A phenylalanine on one of the target's helices marks this site on Stage V sporulation protein S from Moorella. Beside it lie more nonpolar side chains, from the same helix and neighbouring strands, with arginines and aspartates around the edges. The starting design was a 78-residue helical minibinder.

Target sequence: MDVLKVSASTDPSKLSGAISAVVRGSGEVAVTAMGAQAVFNAVRGIAIARGRALVEGSDFDVKFMFRPLRLDGGDRERSAIKFVVKKVDAAAE

Starting binder sequence: NEISPEVLEVLREVARQAVKEALDPDVPPKEKLSPEELIEFIGIMAPVLNRPKSKEDYKRDTEAGVKIAKEVIEEFSQ

A model of the two together, with the target as the first chain:
């Protein structure tokens, strides 16, 4: 399964295009992000891509795992989340 | 369709972690969310995770996310 790593500087519009392309090709994609800004960018990219899929008659099934990570240096956690986005037919729902 | 309890819990956890990061002096400023950005973030995240089928359900999920974000922001201002 392809994995798209998202950062605080990731453009959500470009991310949405990458999500759509991978999902069109293989039917699914993982999207991973660490840090609140990166997770926000990931959510925005997924939301944009879902909007395009709905116009085209499909939808996404989105699974998520929220796994806060302790960064080395000890005492602080960062948001870490993995989305698994899978294409489904909107009419089949 | 009601927003699932699992989705509500993860939205709250993500919101709390985002506020903790915003208050952490070791987190670079460009990685932090303002209160306004946090509200938008959780509001957008809610329907992405709950996958509403109608425009009305989408709006309800968004409003639930916004409410959670505001509650979490208020918790940390106490």
């Amino acid at each position: 399964m392809d994995v798209l790593k998202v950062s605080a500087s990731t453009d959500p519009s470009k991310l949405s295009g990458a999500i759509s392309a991978v999902v069109r090709g293989s039917g699914e994609v993982a999207v991973t992000a660490m840090g609140a800004q990166a997770v926000f960018n990931a959510v925005r990219g997924i939301a944009i891509a879902r909007g395009r899929a709905l116009v085209e008659g499909s939808d996404f099934d989105v699974k998520f795992m929220f796994r806060p990570l302790r960064l080395d240096g000890g005492d602080r956690e960062r948001s870490a989340i993995k989305f698994v986005v899978k294409k489904v037919d909107a009419a089949a729902e | 369709n009601e927003i699932s309890p699992e989705v509500l819990e993860v939205l709250r956890e993500v919101a709390r972690q985002a506020v903790k990061e915003a208050l952490d002096p070791d987190v670079p400023p460009k990685e932090k969310l303002s209160p306004e950005e946090l509200i938008e973030f959780i509001g957008i995240m809610a329907p992405v995770l709950n996958r509403p089928k109608s425009k009305e359900d989408y709006k309800r999920d968004t409003e639930a996310g916004v409410k959670i974000a505001k509650e979490v922001i208020e918790e940390f201002s106490q």

Structures and outcomes alike were computed, not measured, with each effect judged by comparing predicted interfaces. At the start, the binder's first helix lay against target F64, F66 and S79, and its second against target F40, V43 and A47. Each step made substitutions in the parent, meaning the best design up to that point.

## Step 1: V10→I and D24→P

With V10→I and D24→P, predicted binding was greatly reduced. Binder V10, in the first helix, had touched target F64 and F66, while loop residue D24 formed a salt bridge with target R76. Proline cannot make that bridge, but the variant could not be placed reliably, so neither substitution could be singled out.

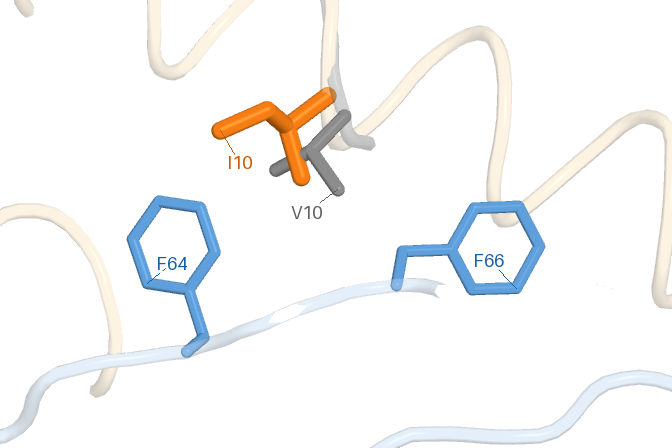
V10→I near target F64 and F66, with the variant laid onto the parent's pose (old side chain gray, new one orange, target residues blue). In every panel, a dashed line is a polar contact in that particular model; a bond that most other predictions lack is treated as absent in the text.

## Step 2: P52→I

P52→I made the modelled interface deteriorate sharply. The backbone of this binder loop proline had hydrogen-bonded to target R50. Isoleucine met target V62 instead, the pose shifted, and distant binder E21 lost a hydrogen bond to target S79. Proline's rigidity may have helped hold the loop in position.

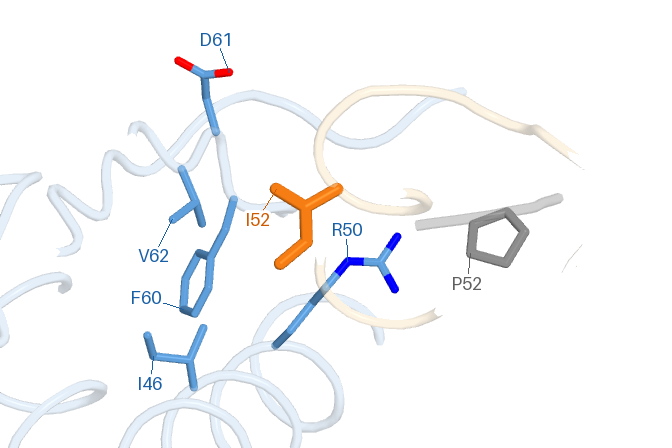
P52→I near target R50, F60 and V62, with the parent laid onto the new pose.

## Step 3: E13→Q and F41→L

E13→Q with F41→L improved predicted binding, and the variant became the parent. Binder Q13 still lay against target F66, and L41, in the second helix, kept the phenylalanine's contacts with target V39, F40 and V43. Binder L49 also reached target V62. Removing a charge beside an aromatic ring could have helped, as could the smaller leucine's fit, but neither was tested alone.

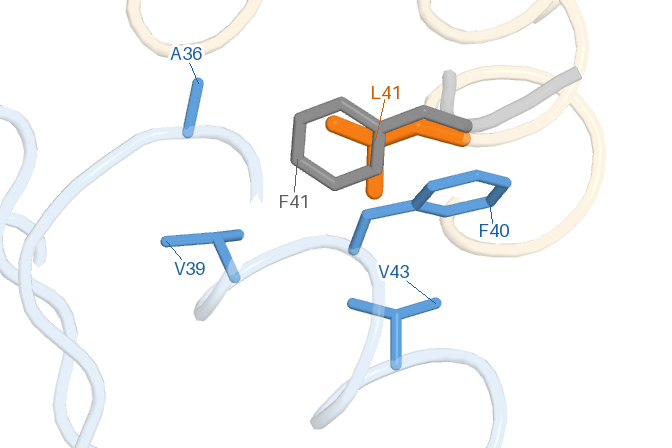
F41→L among target A36, V39, F40 and V43.

## Step 4: V27→Y and V48→Y

The modelled interface deteriorated badly under V27→Y and V48→Y. Binder loop residue 27 went from grazing target R78 to hydrogen-bonding with it, and Y48, in the second helix, added target R50 to valine's contact with A47. However, binder V10 and Q17 lost target F66, suggesting that the added bulk disturbed the fit elsewhere.

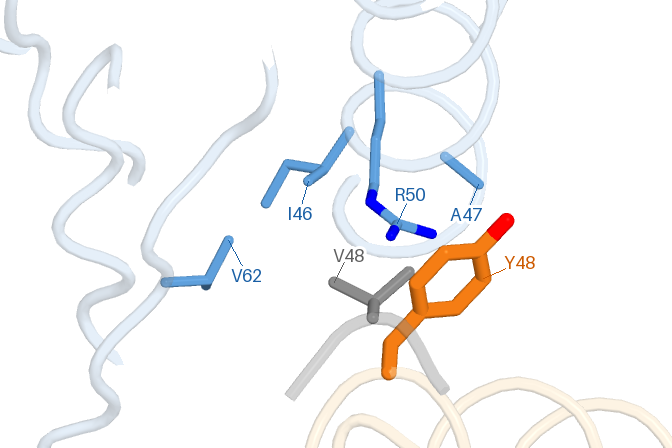
V48→Y beside target I46, A47, R50 and V62.

## Step 5: E31→Y

E31→Y alone reduced predicted binding by a wide margin. This binder loop position kept its backbone hydrogen bond with target Q37, but traded a salt bridge with target R78 for contact with A8. Nonpolar contacts with target F64, F66 and F83 were lost elsewhere, so the large ring may have unsettled the binder as well as removing a charge.

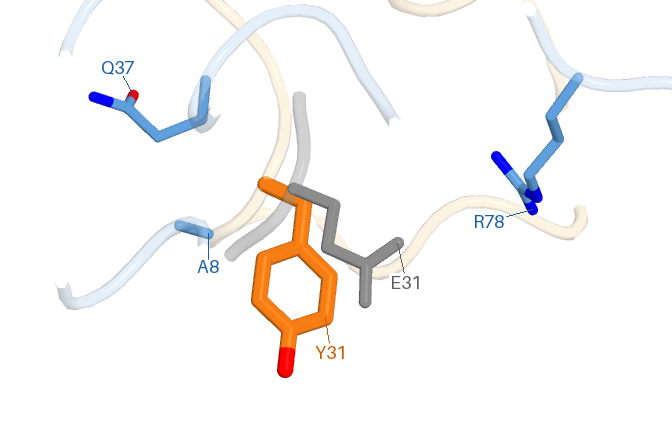
E31→Y with target A8, Q37 and R78.

## Step 6: D24→T and L33→A

D24→T and L33→A together brought a large drop in predicted binding. Binder T24 lost aspartate's salt bridge with target R76. Loop residue L33 had rested against target A36, Q37 and F40, whereas alanine only brushed A36. Either the missing charge or the uncovered surface could have been responsible.

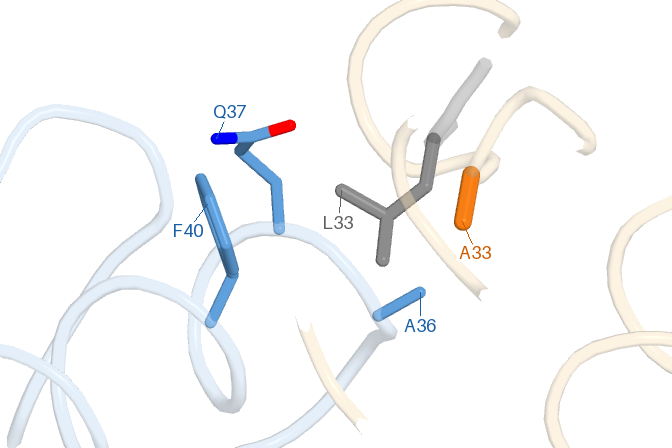
L33→A facing target A36, Q37 and F40.

## Step 7: A18→S and E21→R

After A18→S and E21→R in the first helix, the modelled interface deteriorated markedly. Binder residue 18 made only glancing contacts in either form. E21 had hydrogen-bonded to the backbone of target A36 and S79 and to the S79 side chain, while arginine merely touched S79. A positive charge was probably also unwelcome beside target R78.

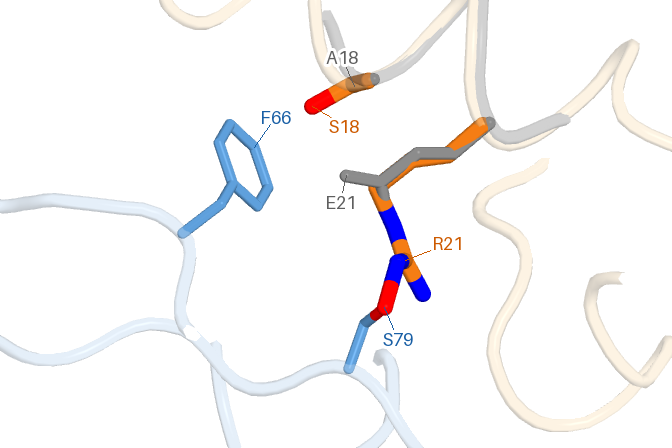
E21→R and A18→S near target F66 and S79, with the parent laid onto the new pose.

## Step 8: P47→Q

Predicted binding improved with P47→Q, which was carried forward. The proline, in the binder's second helix, had skimmed target R50, and glutamine made no lasting contact. Nearby, though, binder V48 gained target I46 and V62, and binder R51 hydrogen-bonded to the backbone of target F60. Removing a helical proline may have let this segment settle more closely.

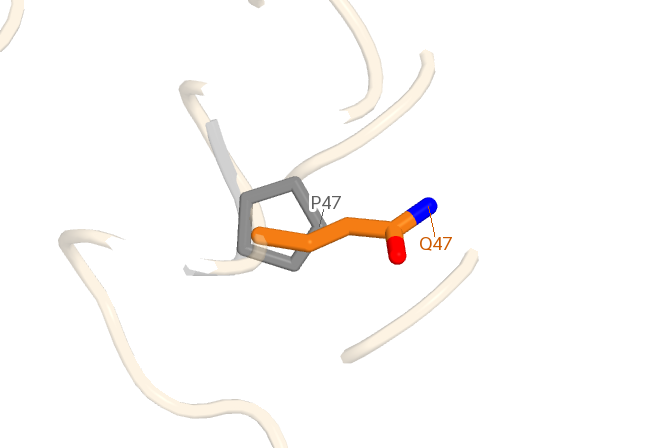
P47→Q, with no target residue close enough to be drawn.

## Step 9: Q17→M and E31→D

Q17→M with E31→D left predicted binding essentially unchanged. In the first helix, binder residue 17 exchanged a hydrogen bond to the backbone of target E77 for nonpolar contacts with A36 and I81. Binder D31 kept the backbone bond with target Q37 but lost the salt bridge to R78, which suggested that this bridge was dispensable here.

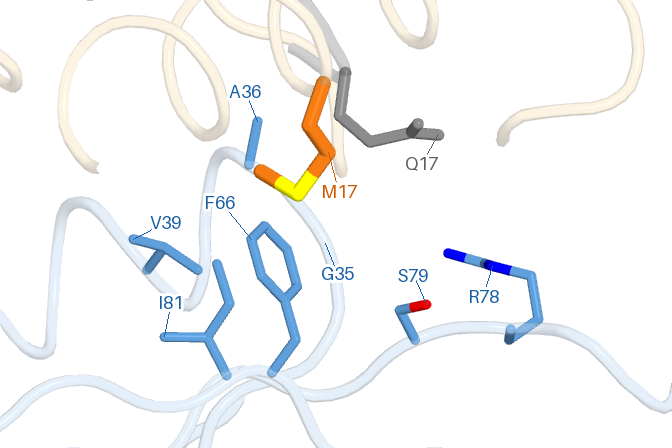
Q17→M among target A36, R78, S79 and I81.

## Step 10: Q17→L

The modelled interface held about level with Q17→L. Leucine stayed against target S79 but gave up glutamine's contacts with E77 and R78, and binder E21 lost its hydrogen bonds to S79. The contacts did not explain why these losses cost so little.

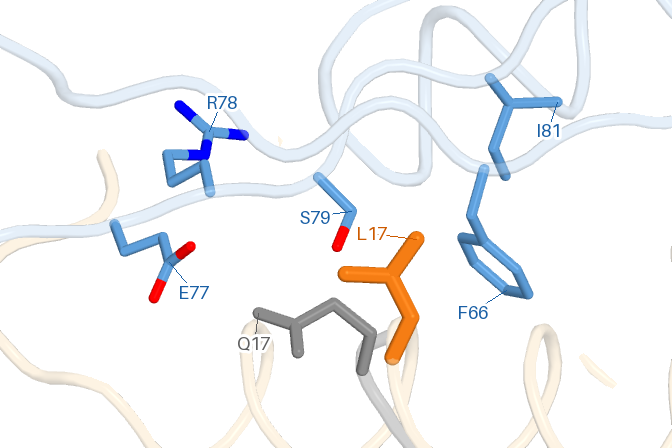
Q17→L near target E77, R78 and S79.

## Step 11: E21→R and R51→Q

Combining E21→R with R51→Q severely reduced predicted binding. Binder R21 found no stable partner, losing glutamate's hydrogen bonds and its salt bridge with target R78. Binder loop residue R51 had paired with target D59 and D61, whereas glutamine only touched V62. Complementary charges vanished at both ends of the site, and either loss may have mattered.

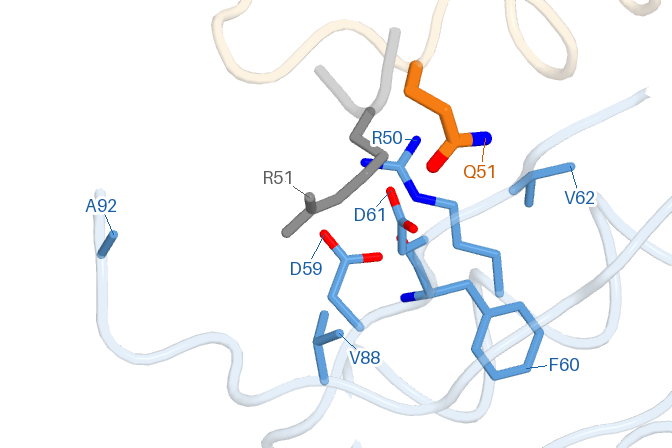
R51→Q beside target D59, F60, D61 and V62.

## Step 12: Q17→M

On its own, Q17→M made no appreciable difference to predicted binding. Methionine lost the bond to target E77 and lay against A36, S79 and I81. Binder V14 and M45 gained target F64, while V10 and V14 lost F66, so gains and losses seemed to balance.

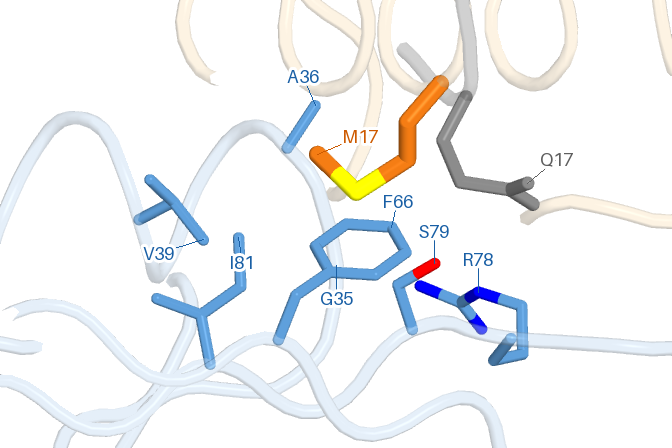
Q17→M with target A36, F66, S79 and I81.

## Step 13: E6→Q and D24→E

E6→Q and D24→E left the modelled interface about as good as the parent's. Binder Q6, early in the first helix, loosened its contact with target F64. The longer E24 formed a salt bridge with target R76, which D24 only touched in this parent, but binder E21 lost its bridge to R78, perhaps offsetting the gain.

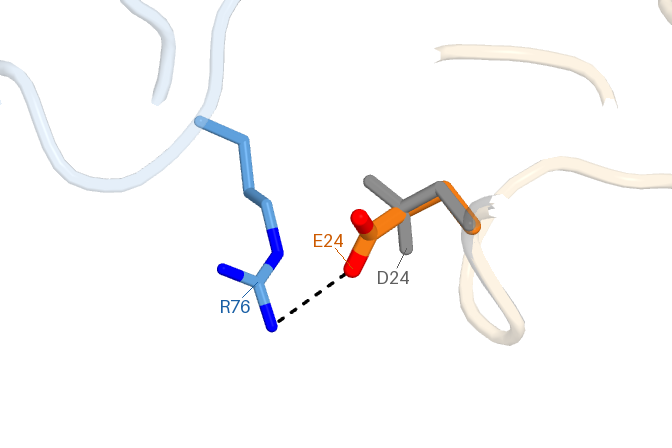
D24→E next to target R76.

## Step 14: A18→G and I44→L

Predicted binding stayed much the same with A18→G and I44→L. Binder residue 18 remained marginal, skimming target A36. In the second helix, L44 kept isoleucine's contact with target V43 and added R44 and A47, while binder Q17 lost its bond to target E77. A similar nonpolar side chain appeared to serve at position 44.

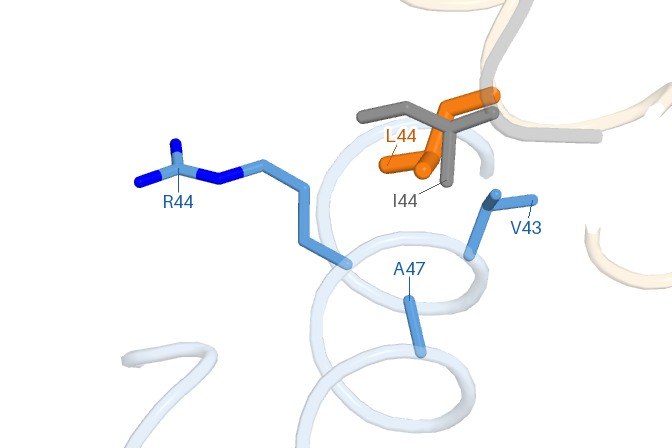
I44→L against target V43, R44 and A47.

## Step 15: L41→F and V48→E

L41→F and V48→E caused a steep fall in predicted binding. The restored binder F41 touched target V39 and F40 but not V43. Binder E48 met target V43 and A47, losing valine's contacts with I46 and V62. A carboxylate on this nonpolar patch was a likely cost, although the reversal at 41 may have contributed.

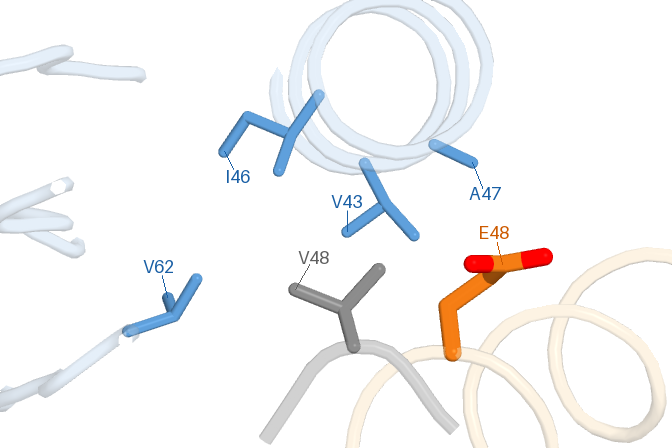
V48→E amid target V43, I46, A47 and V62.

## Step 16: V10→M and Q17→M

The modelled interface improved with V10→M and Q17→M, giving a new parent. Binder M10 touched target F64 but no longer F66, and M17 lay against target A36 and S79. Binder V14 gained target F64 and I81, and M45 gained F64, although E21 lost its hydrogen bonds to target S79. Since Q17→M alone had been neutral, M10 seemed to make the difference, at least alongside M17, perhaps by letting the first helix seat more snugly.

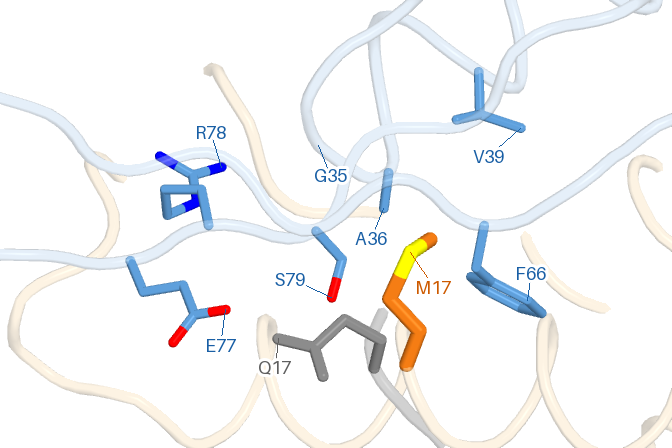
Q17→M near target A36, F66, R78 and S79.

## Step 17: V48→S and K53→Q

With V48→S and K53→Q, predicted binding fell far below the parent's. Binder V48 had sat against target I46 and A47, while serine only grazed A47 and V62. Binder loop residue 53 switched its hydrogen bond from the backbone of target E93 to D59. Lost nonpolar packing was a plausible cause, but so was removing a positive charge near acidic residues.

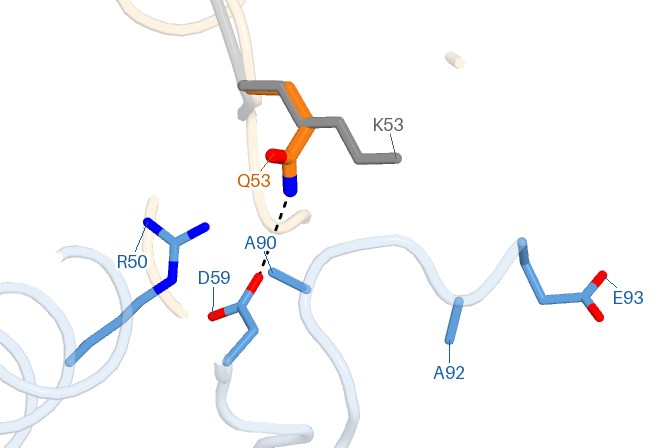
K53→Q near target R50, D59 and E93.

## Step 18: E40→W

E40→W had little effect on predicted binding. In the binder's second helix, tryptophan kept glutamate's contact with target F40 and also reached R44. That such different side chains fared alike suggested a tolerant position at the rim.

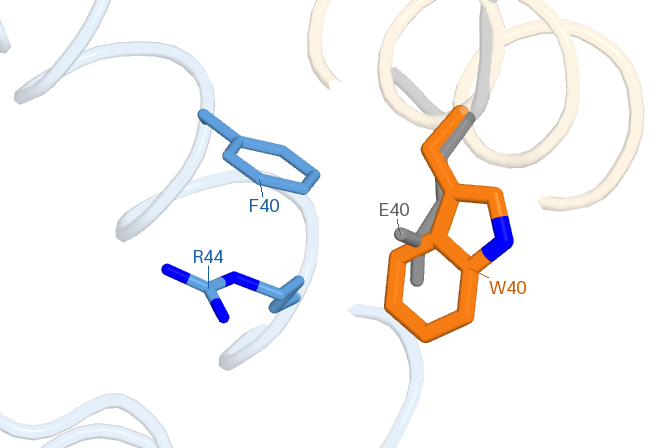
E40→W beside target F40 and R44.

## Step 19: E31→R and L33→F

Under E31→R and L33→F, the modelled interface deteriorated considerably. Binder R31 lost both the backbone bond with target Q37 and the salt bridge with R78. F33 kept leucine's contacts with target A36, Q37 and F40, but binder V14 lost target F64, F66 and I81. Charge repulsion or extra bulk may have displaced the loop and the first helix.

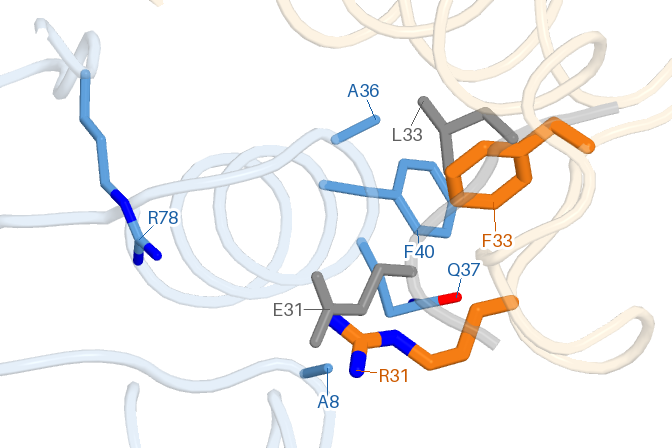
L33→F and E31→R with target A8, A36, Q37, F40 and R78.

## The resulting design

The best design came from step 16 and carried V10→M, E13→Q, Q17→M, F41→L and P47→Q. Its interface was confidently modelled, and its predicted binding was greatly improved over the start.

Final binder sequence: NEISPEVLEMLRQVARMAVKEALDPDVPPKEKLSPEELIELIGIMAQVLNRPKSKEDYKRDTEAGVKIAKEVIEEFSQ

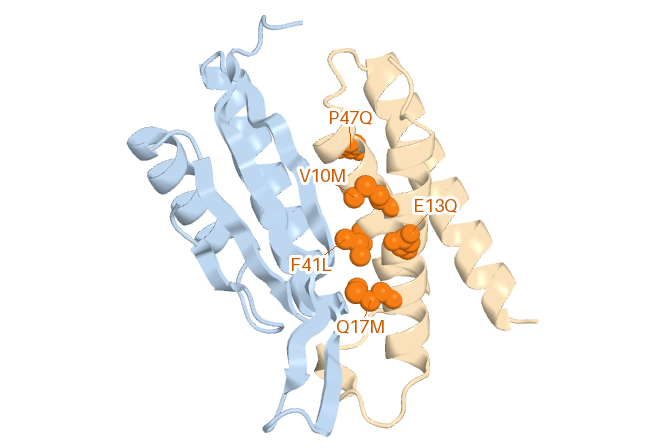
The whole final complex, with the target pale blue, the binder pale orange and side chains that differ from the start as orange spheres.

## What the target wants from a binder

The predictions favored a core of aliphatic side chains. Binder M10 and V14 covered target F64, with V14 and the uncharged Q13 meeting F66. Binder L33 and L41 lay against target F40, and I44, M45, V48 and L49 covered the surface from target V43 and A47 across to V62 and F64. Valine was the choice at 48, where aromatic, acidic and small polar replacements all fared poorly, though each came with another substitution.

At the edges, the models favored complementary charge: acidic binder residues at 21 and 31 near target R78, and R51 near target D59. The loop backbone also took part, bonding from binder 31 to target Q37 and from P52 to target R50. Proline was preferred to isoleucine at 52, but glutamine to proline within the helix at 47. Binder positions 17 and 40 were permissive, and leucine appeared acceptable at 44.

The predictions argued against tyrosine at 31 and, on evidence from paired substitutions, against arginine at 21 or 31, alanine or phenylalanine at 33, and proline or threonine at 24. New contacts at a substituted position did not ensure better predicted binding, and the favored variants all gained nonpolar contacts at positions that had not been changed.